Nanobody variants against a bacterial DUF4844 domain-containing protein

Target, a bacterial DUF4844 domain-containing protein: MPTYAENLNAIKNAYPFAAWRASYHDGLEQYTQENCDAAQHIFDTLITDLIAGGEQASEKQKVALFQKAIEATNELPEDMIETGEREQLCELTNTITLACGLQPEKYSDGEGLASEWREW

Starting nanobody (VHH): QVQLQESGGGLVQAGGSLRLSCAASGYTGGIDYMGWYRQAPGKEREFVAAITRTGFARYADSVKGRFTISRDNAKNTVYLQMNSLKPEDTAVYYCAALEWVGGELVKYWGQGTQVTVSS

Computed backbone of the complex, before any changes:
């Protein structure tokens, strides 16, 4: 059986950031190396913090880590997140929520934890 | 299926101006990114300009300061105002629409419109 840490780290395989970075060559020049690295770093930090807090951390402790991550995404350049990217990040957030032992459907009328704090 | 219809191409003398239009139809969800690419004879298609649904525009270095992209979201139409045209701007200009589908960026193309700049 995969461990808590293994399950969380495996979610990095579903990150959208490499595809964002590649789209720079299709004319979406907001997806510079710096911008994509900043977005990835936010979610890498969330996963690291969840692992460090452990599987038995309280719901309140885990939710606070999501709040920190989503509030950091609000500081990303405004032109990075349109409808498609919003859907990708909400799905990523919900995948991490499930893997850390929380139920995404319990938050924001079923939309998940990103919708609690996102401004995008 | 998204369909793109360009208009506004033609023949113009160097230093002149043209305005291209591209209307998108056949899609109900709105299109996040619209833009223009061009292809000169014997060359590969190259990026010219793009604009997001929220109005953020980007330009190739070769056209900055001379070309302006804008869009009308209610009509799903994108415009390219081309000023100070040079013979090297001669190309077929293609409208493009880009959207994320299932984690992949899908690009739709128009048929192209010819722009010829005479010296």

The site is strongly acidic and draws on two stretches of the target. One runs from helical A19, W20, S23 and D26 into a loop at G27 to Y31. The other runs from a loop at E78 to E82 into a helix bearing T83, G84, E85 and Q88. Residues are numbered sequentially along each chain, not by an antibody scheme.

All structures and outcomes here are computed predictions; none was measured. Each variant makes one change to the incumbent, the best design so far, and is compared with it.

1. Y33R, in the binder's CDR1, ranks worse than the starting design. The tyrosine lies against target L28, E82 and E85 and hydrogen-bonds to Y31 and E85. Arginine might seem suited to the glutamates, but the variant cannot be placed reliably. Positive charge is probably no substitute for a flat ring tipped with a hydroxyl.

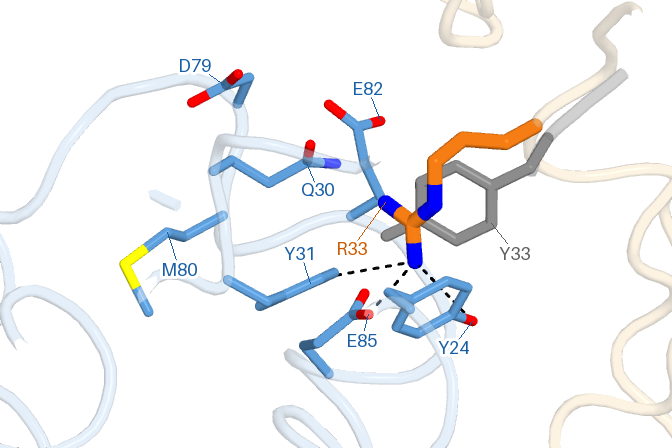
Y33R, with the old side chain gray and the new one orange, near target residues in blue, including Y31, E82 and E85. In every panel, a dashed line is a polar contact in that particular model; the discussion ignores those that don't recur across predictions.

2. W100S, in CDR3, is expected to reduce affinity. The tryptophan spans both helical parts of the site, touching target A19, W20, S23, G84 and Q88 and donating a hydrogen bond to E85. The serine variant's pose is uncertain, but so small a residue could hardly cover that surface.

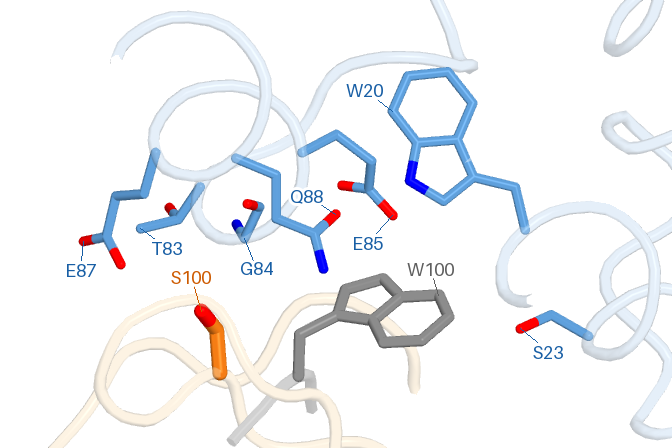
W100S beside target W20, S23, G84, E85 and Q88.

3. F56L, in CDR2, leaves the ranking about level and is not kept. Phenylalanine rests on target E78 and D79, whereas leucine reaches only D79. Binder T52 loses its hydrogen bond to target E82, and binder T54 its packing there, while binder D32 no longer has that like charge close by. These effects may offset one another.

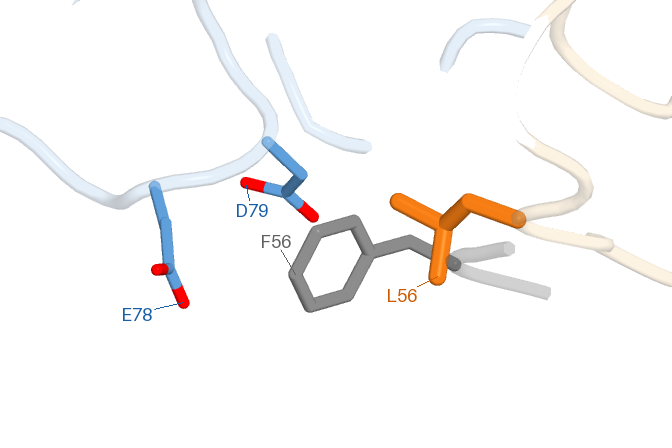
F56L beside target E78 and D79.

4. With D32N in CDR1, the design ranks worse. The aspartate contacts target E82 and T83 and hydrogen-bonds to the G84 backbone, but sits near the negative charges of E82 and E85. A neutral amide should ease that repulsion, so the contacts do not explain the result, and the variant gives no dependable structure to inspect.

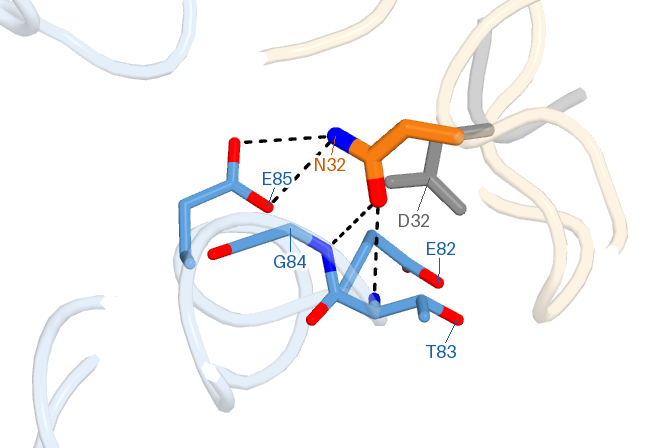
D32N near target E82, T83, G84 and E85.

5. W100R also ranks below the incumbent. Arginine could in principle pair with target E85, the tryptophan's hydrogen-bond partner, yet no convincing arrangement emerges. Taken with the serine variant, this suggests that the position depends on a broad aromatic face.

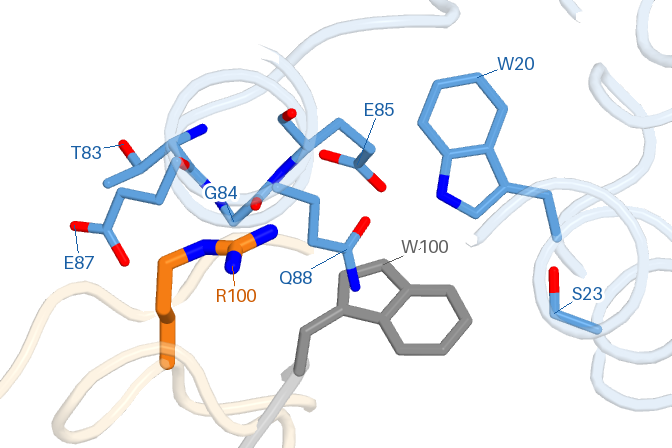
W100R laid onto the earlier design's pose, with target W20, S23, E85 and Q88.

6. Y59R, in CDR2, is predicted to reduce affinity. The tyrosine only grazes target E29, and where the arginine would sit is unclear. So slight a contact does not account for the loss.

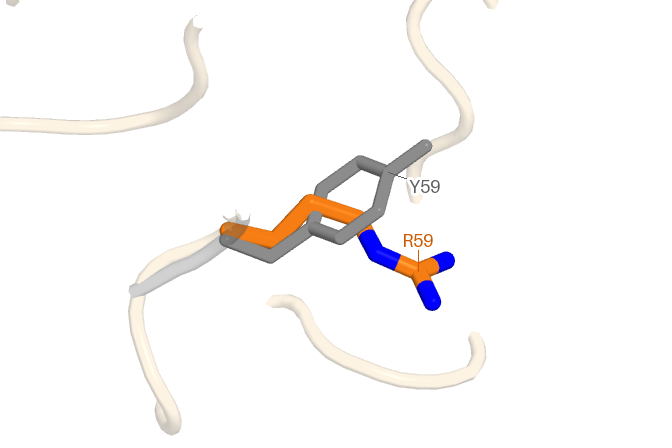
Y59R laid onto the earlier design's pose, with no target residue close enough to draw.

7. The CDR2 change T54D ranks worse. Threonine lies against target E82 and hydrogen-bonds to it. The new complex is not modelled with confidence, but a likely cause is that aspartate removes a hydrogen-bond donor and brings negative charge up to an acidic loop.

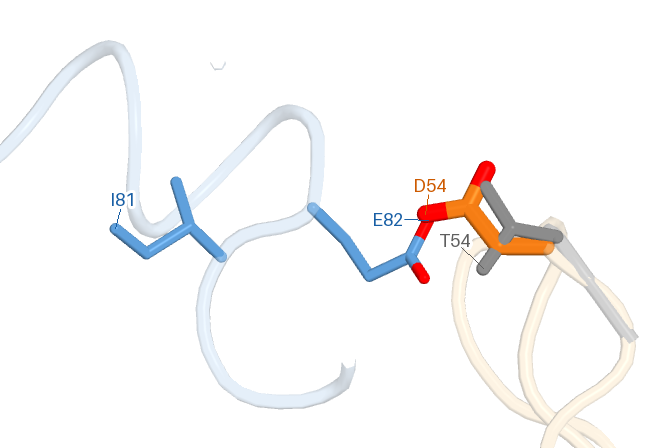
T54D superimposed on the earlier design's pose, beside target I81 and E82.

8. L98I, in CDR3, is expected to reduce affinity. Leucine makes only glancing contact with target D26 and L28, and the isoleucine variant has no trustworthy pose. Branching closer to the backbone might disturb CDR3, though the contacts cannot establish that.

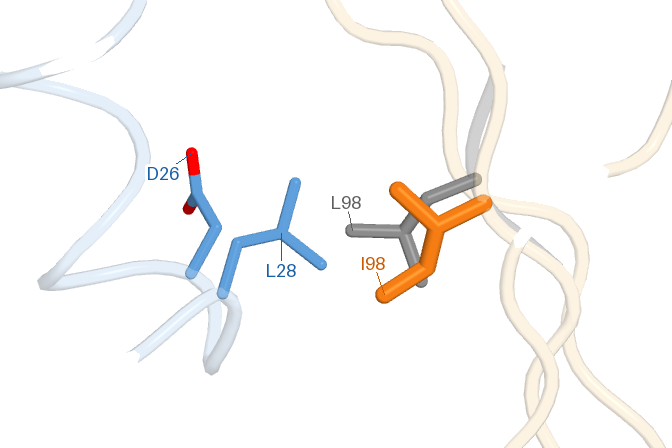
L98I near target D26 and L28.

9. At the same position, L98E ranks worse too, again without a reliable structure. Glutamate would put an acid near target D26 and the nonpolar L28. Since isoleucine also falls short, leucine's particular shape may matter as well as its lack of charge.

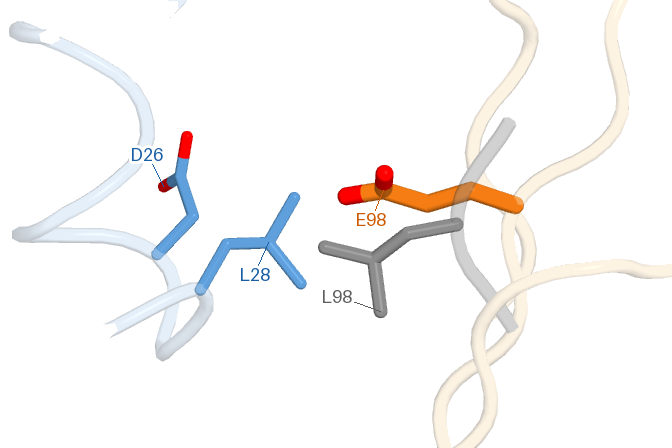
L98E laid onto the earlier design's pose, near target D26 and L28.

10. T52S, in CDR2, ranks far better and replaces the starting design as the incumbent. Serine keeps threonine's hydrogen bond and packing with target E82. Elsewhere, binder Y33 gains a hydrogen bond to target Q30, and binder R58 meets target L28. Binder D32 loses contact with target E82 and T83, and with it the close approach to E82's charge. Removing one methyl group plausibly lets the neighbouring residues settle more comfortably.

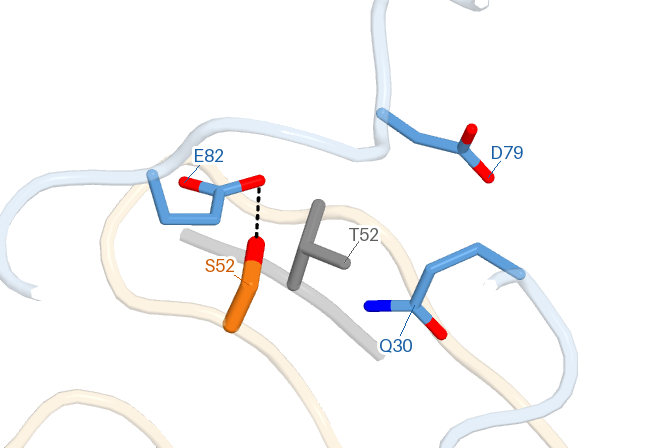
T52S among target Q30, D79 and E82.

11. Y59L makes little difference to the ranking, so the incumbent stays. Leucine brushes target E29 just as tyrosine does. Set beside Y59R, this suggests that the position tolerates a nonpolar replacement more readily than a positively charged one.

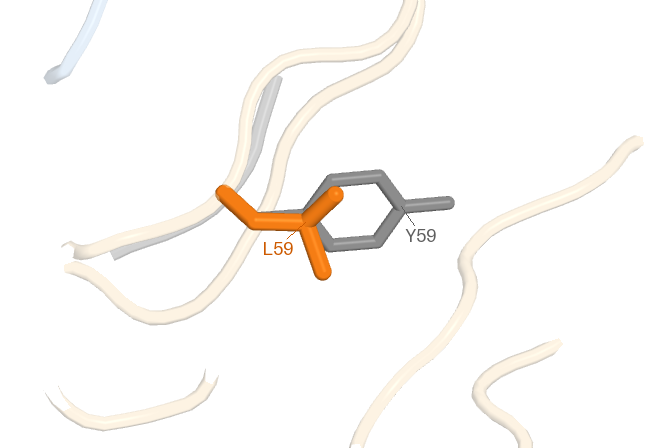
Y59L, with no target residue near enough to be shown.

12. T54R is expected to enhance affinity and is carried forward with T52S. Where threonine engages only target E82, arginine forms a salt bridge with E78 and hydrogen-bonds to the backbones of E78 and I81. It still lies against E82 and bonds to it through its own backbone. Binder D32 returns to target T83 and E82, like charge included, and binder R58 loses its contact with target L28 and a hydrogen bond to Q30. The contrast with T54D suggests that this acidic loop suits a long, positive hydrogen-bond donor.

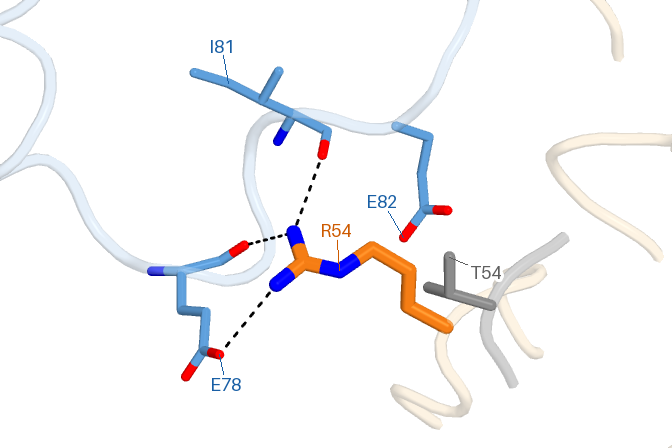
T54R beside target E78, I81 and E82.

13. Y33R, now made in the incumbent carrying S52 and R54, ranks far worse. Here the tyrosine hydrogen-bonds to target Q30, Y31 and E85 while packing against L28, E82 and E85. Arginine again yields no credible pose, which supports the idea that this network needs tyrosine's geometry.

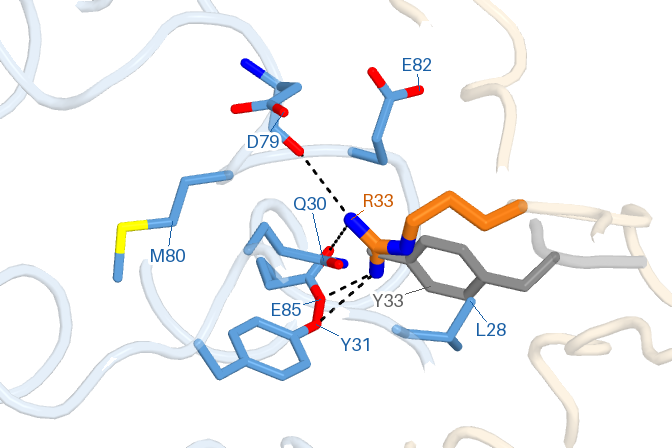
Y33R among target L28, Q30, Y31, E82 and E85.

14. S52K is expected to reduce affinity sharply. Serine sits against target E82 and hydrogen-bonds to it. Lysine offers a complementary charge, but its placement is unresolved. If even threonine is less favorable than serine, there is probably too little room for lysine.

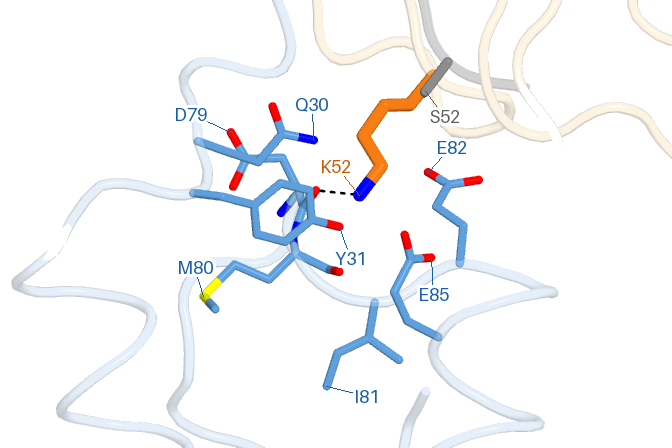
S52K with target Q30, Y31, D79, E82 and E85 nearby.

15. S52N likewise ranks far worse. Asparagine retains the hydrogen bond and packing with target E82. Binder R54 trades its backbone hydrogen bond to E82 for a salt bridge, binder D32 gains a hydrogen bond to target T83, and binder F56 loses touch with target E78. These exchanges do not obviously explain so large a drop, but a preference for small size fits all four residues tried here.

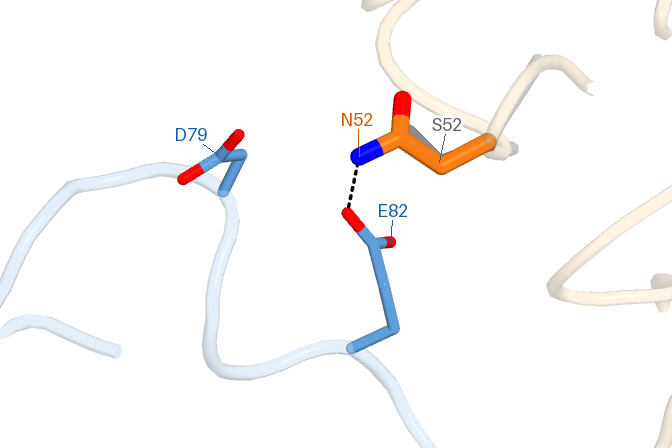
S52N beside target D79 and E82.

16. R58N, in CDR2, ranks better and becomes part of the incumbent. Arginine lies along target E29 and Q30 and forms a salt bridge with D79. Asparagine keeps the E29 contact and hydrogen-bonds to the backbone of target G27. The salt bridge goes, as does a hydrogen bond from the binder's G102 backbone to target Q88. A short amide may fit this loop better, and exposed salt bridges often contribute little because water competes for both charges.

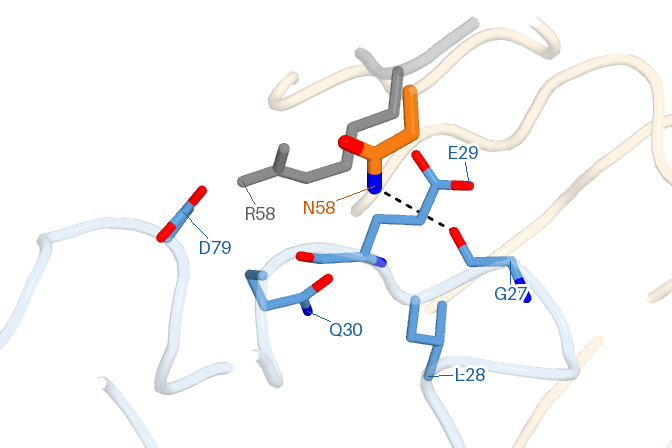
R58N near target G27, L28, E29, Q30 and D79.

17. G29Y, in CDR1, ranks about the same and is not adopted. Neither glycine nor tyrosine makes lasting contact with the target. Binder R54 loses its backbone hydrogen bond to target E82, with no evident cost.

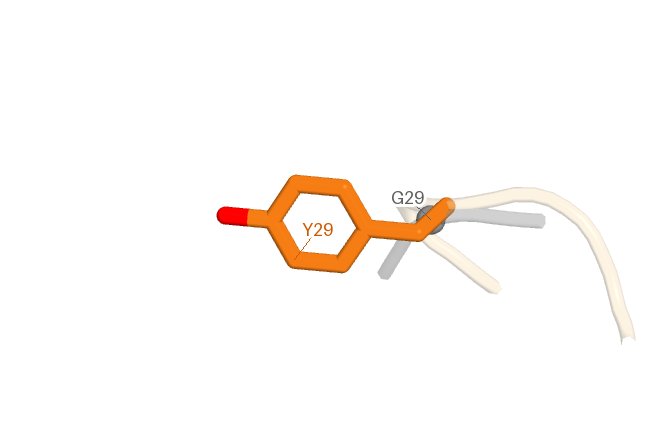
G29Y, with no target residue within drawing range.

The best design overall carries T52S, T54R and R58N. It ranks far better than the start, and its interface is predicted with confidence.

Final nanobody: QVQLQESGGGLVQAGGSLRLSCAASGYTGGIDYMGWYRQAPGKEREFVAAISRRGFANYADSVKGRFTISRDNAKNTVYLQMNSLKPEDTAVYYCAALEWVGGELVKYWGQGTQVTVSS

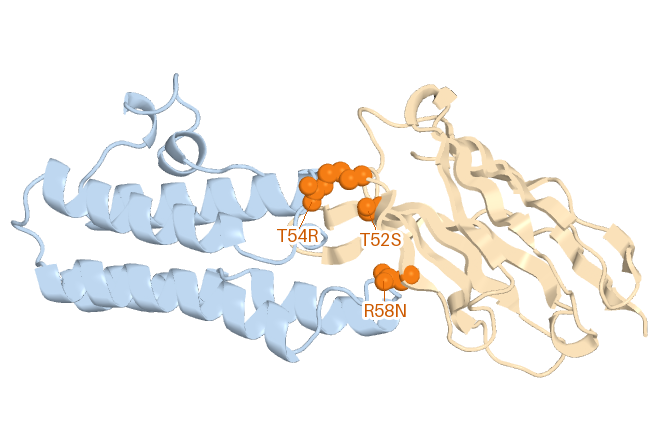
The whole final complex, with the target pale blue, the binder pale orange and the side chains that differ from the start as orange spheres.

The predictions favor a binder with two aromatic anchors: Y33, which combines packing with hydrogen bonds to target Q30, Y31 and E85, and W100, which spans the helical surfaces. In CDR2 they favor a small hydroxyl side chain at 52 against target E82, arginine at 54 reaching the backbone of target E78 and I81, and a short amide at 58 bonding to the target's G27 backbone. The salt bridge from R54 to target E78 is absent from the final model, so its hydrogen bonds look like the steadier feature. Binder Y37, F47, L105 and K107 cover the target around D26 to L28, though no variant tests them.

The predictions also favor keeping binder D32 and L98, while leucine is tolerated at 56 and 59. They argue against bulk at 52, an acid at 54, and trading either anchor for a polar or charged residue like those tried. Acidic as the site is, added positive charge is expected to enhance affinity only at 54 among the positions tested, so shape and hydrogen-bond geometry appear to count for more than overall charge.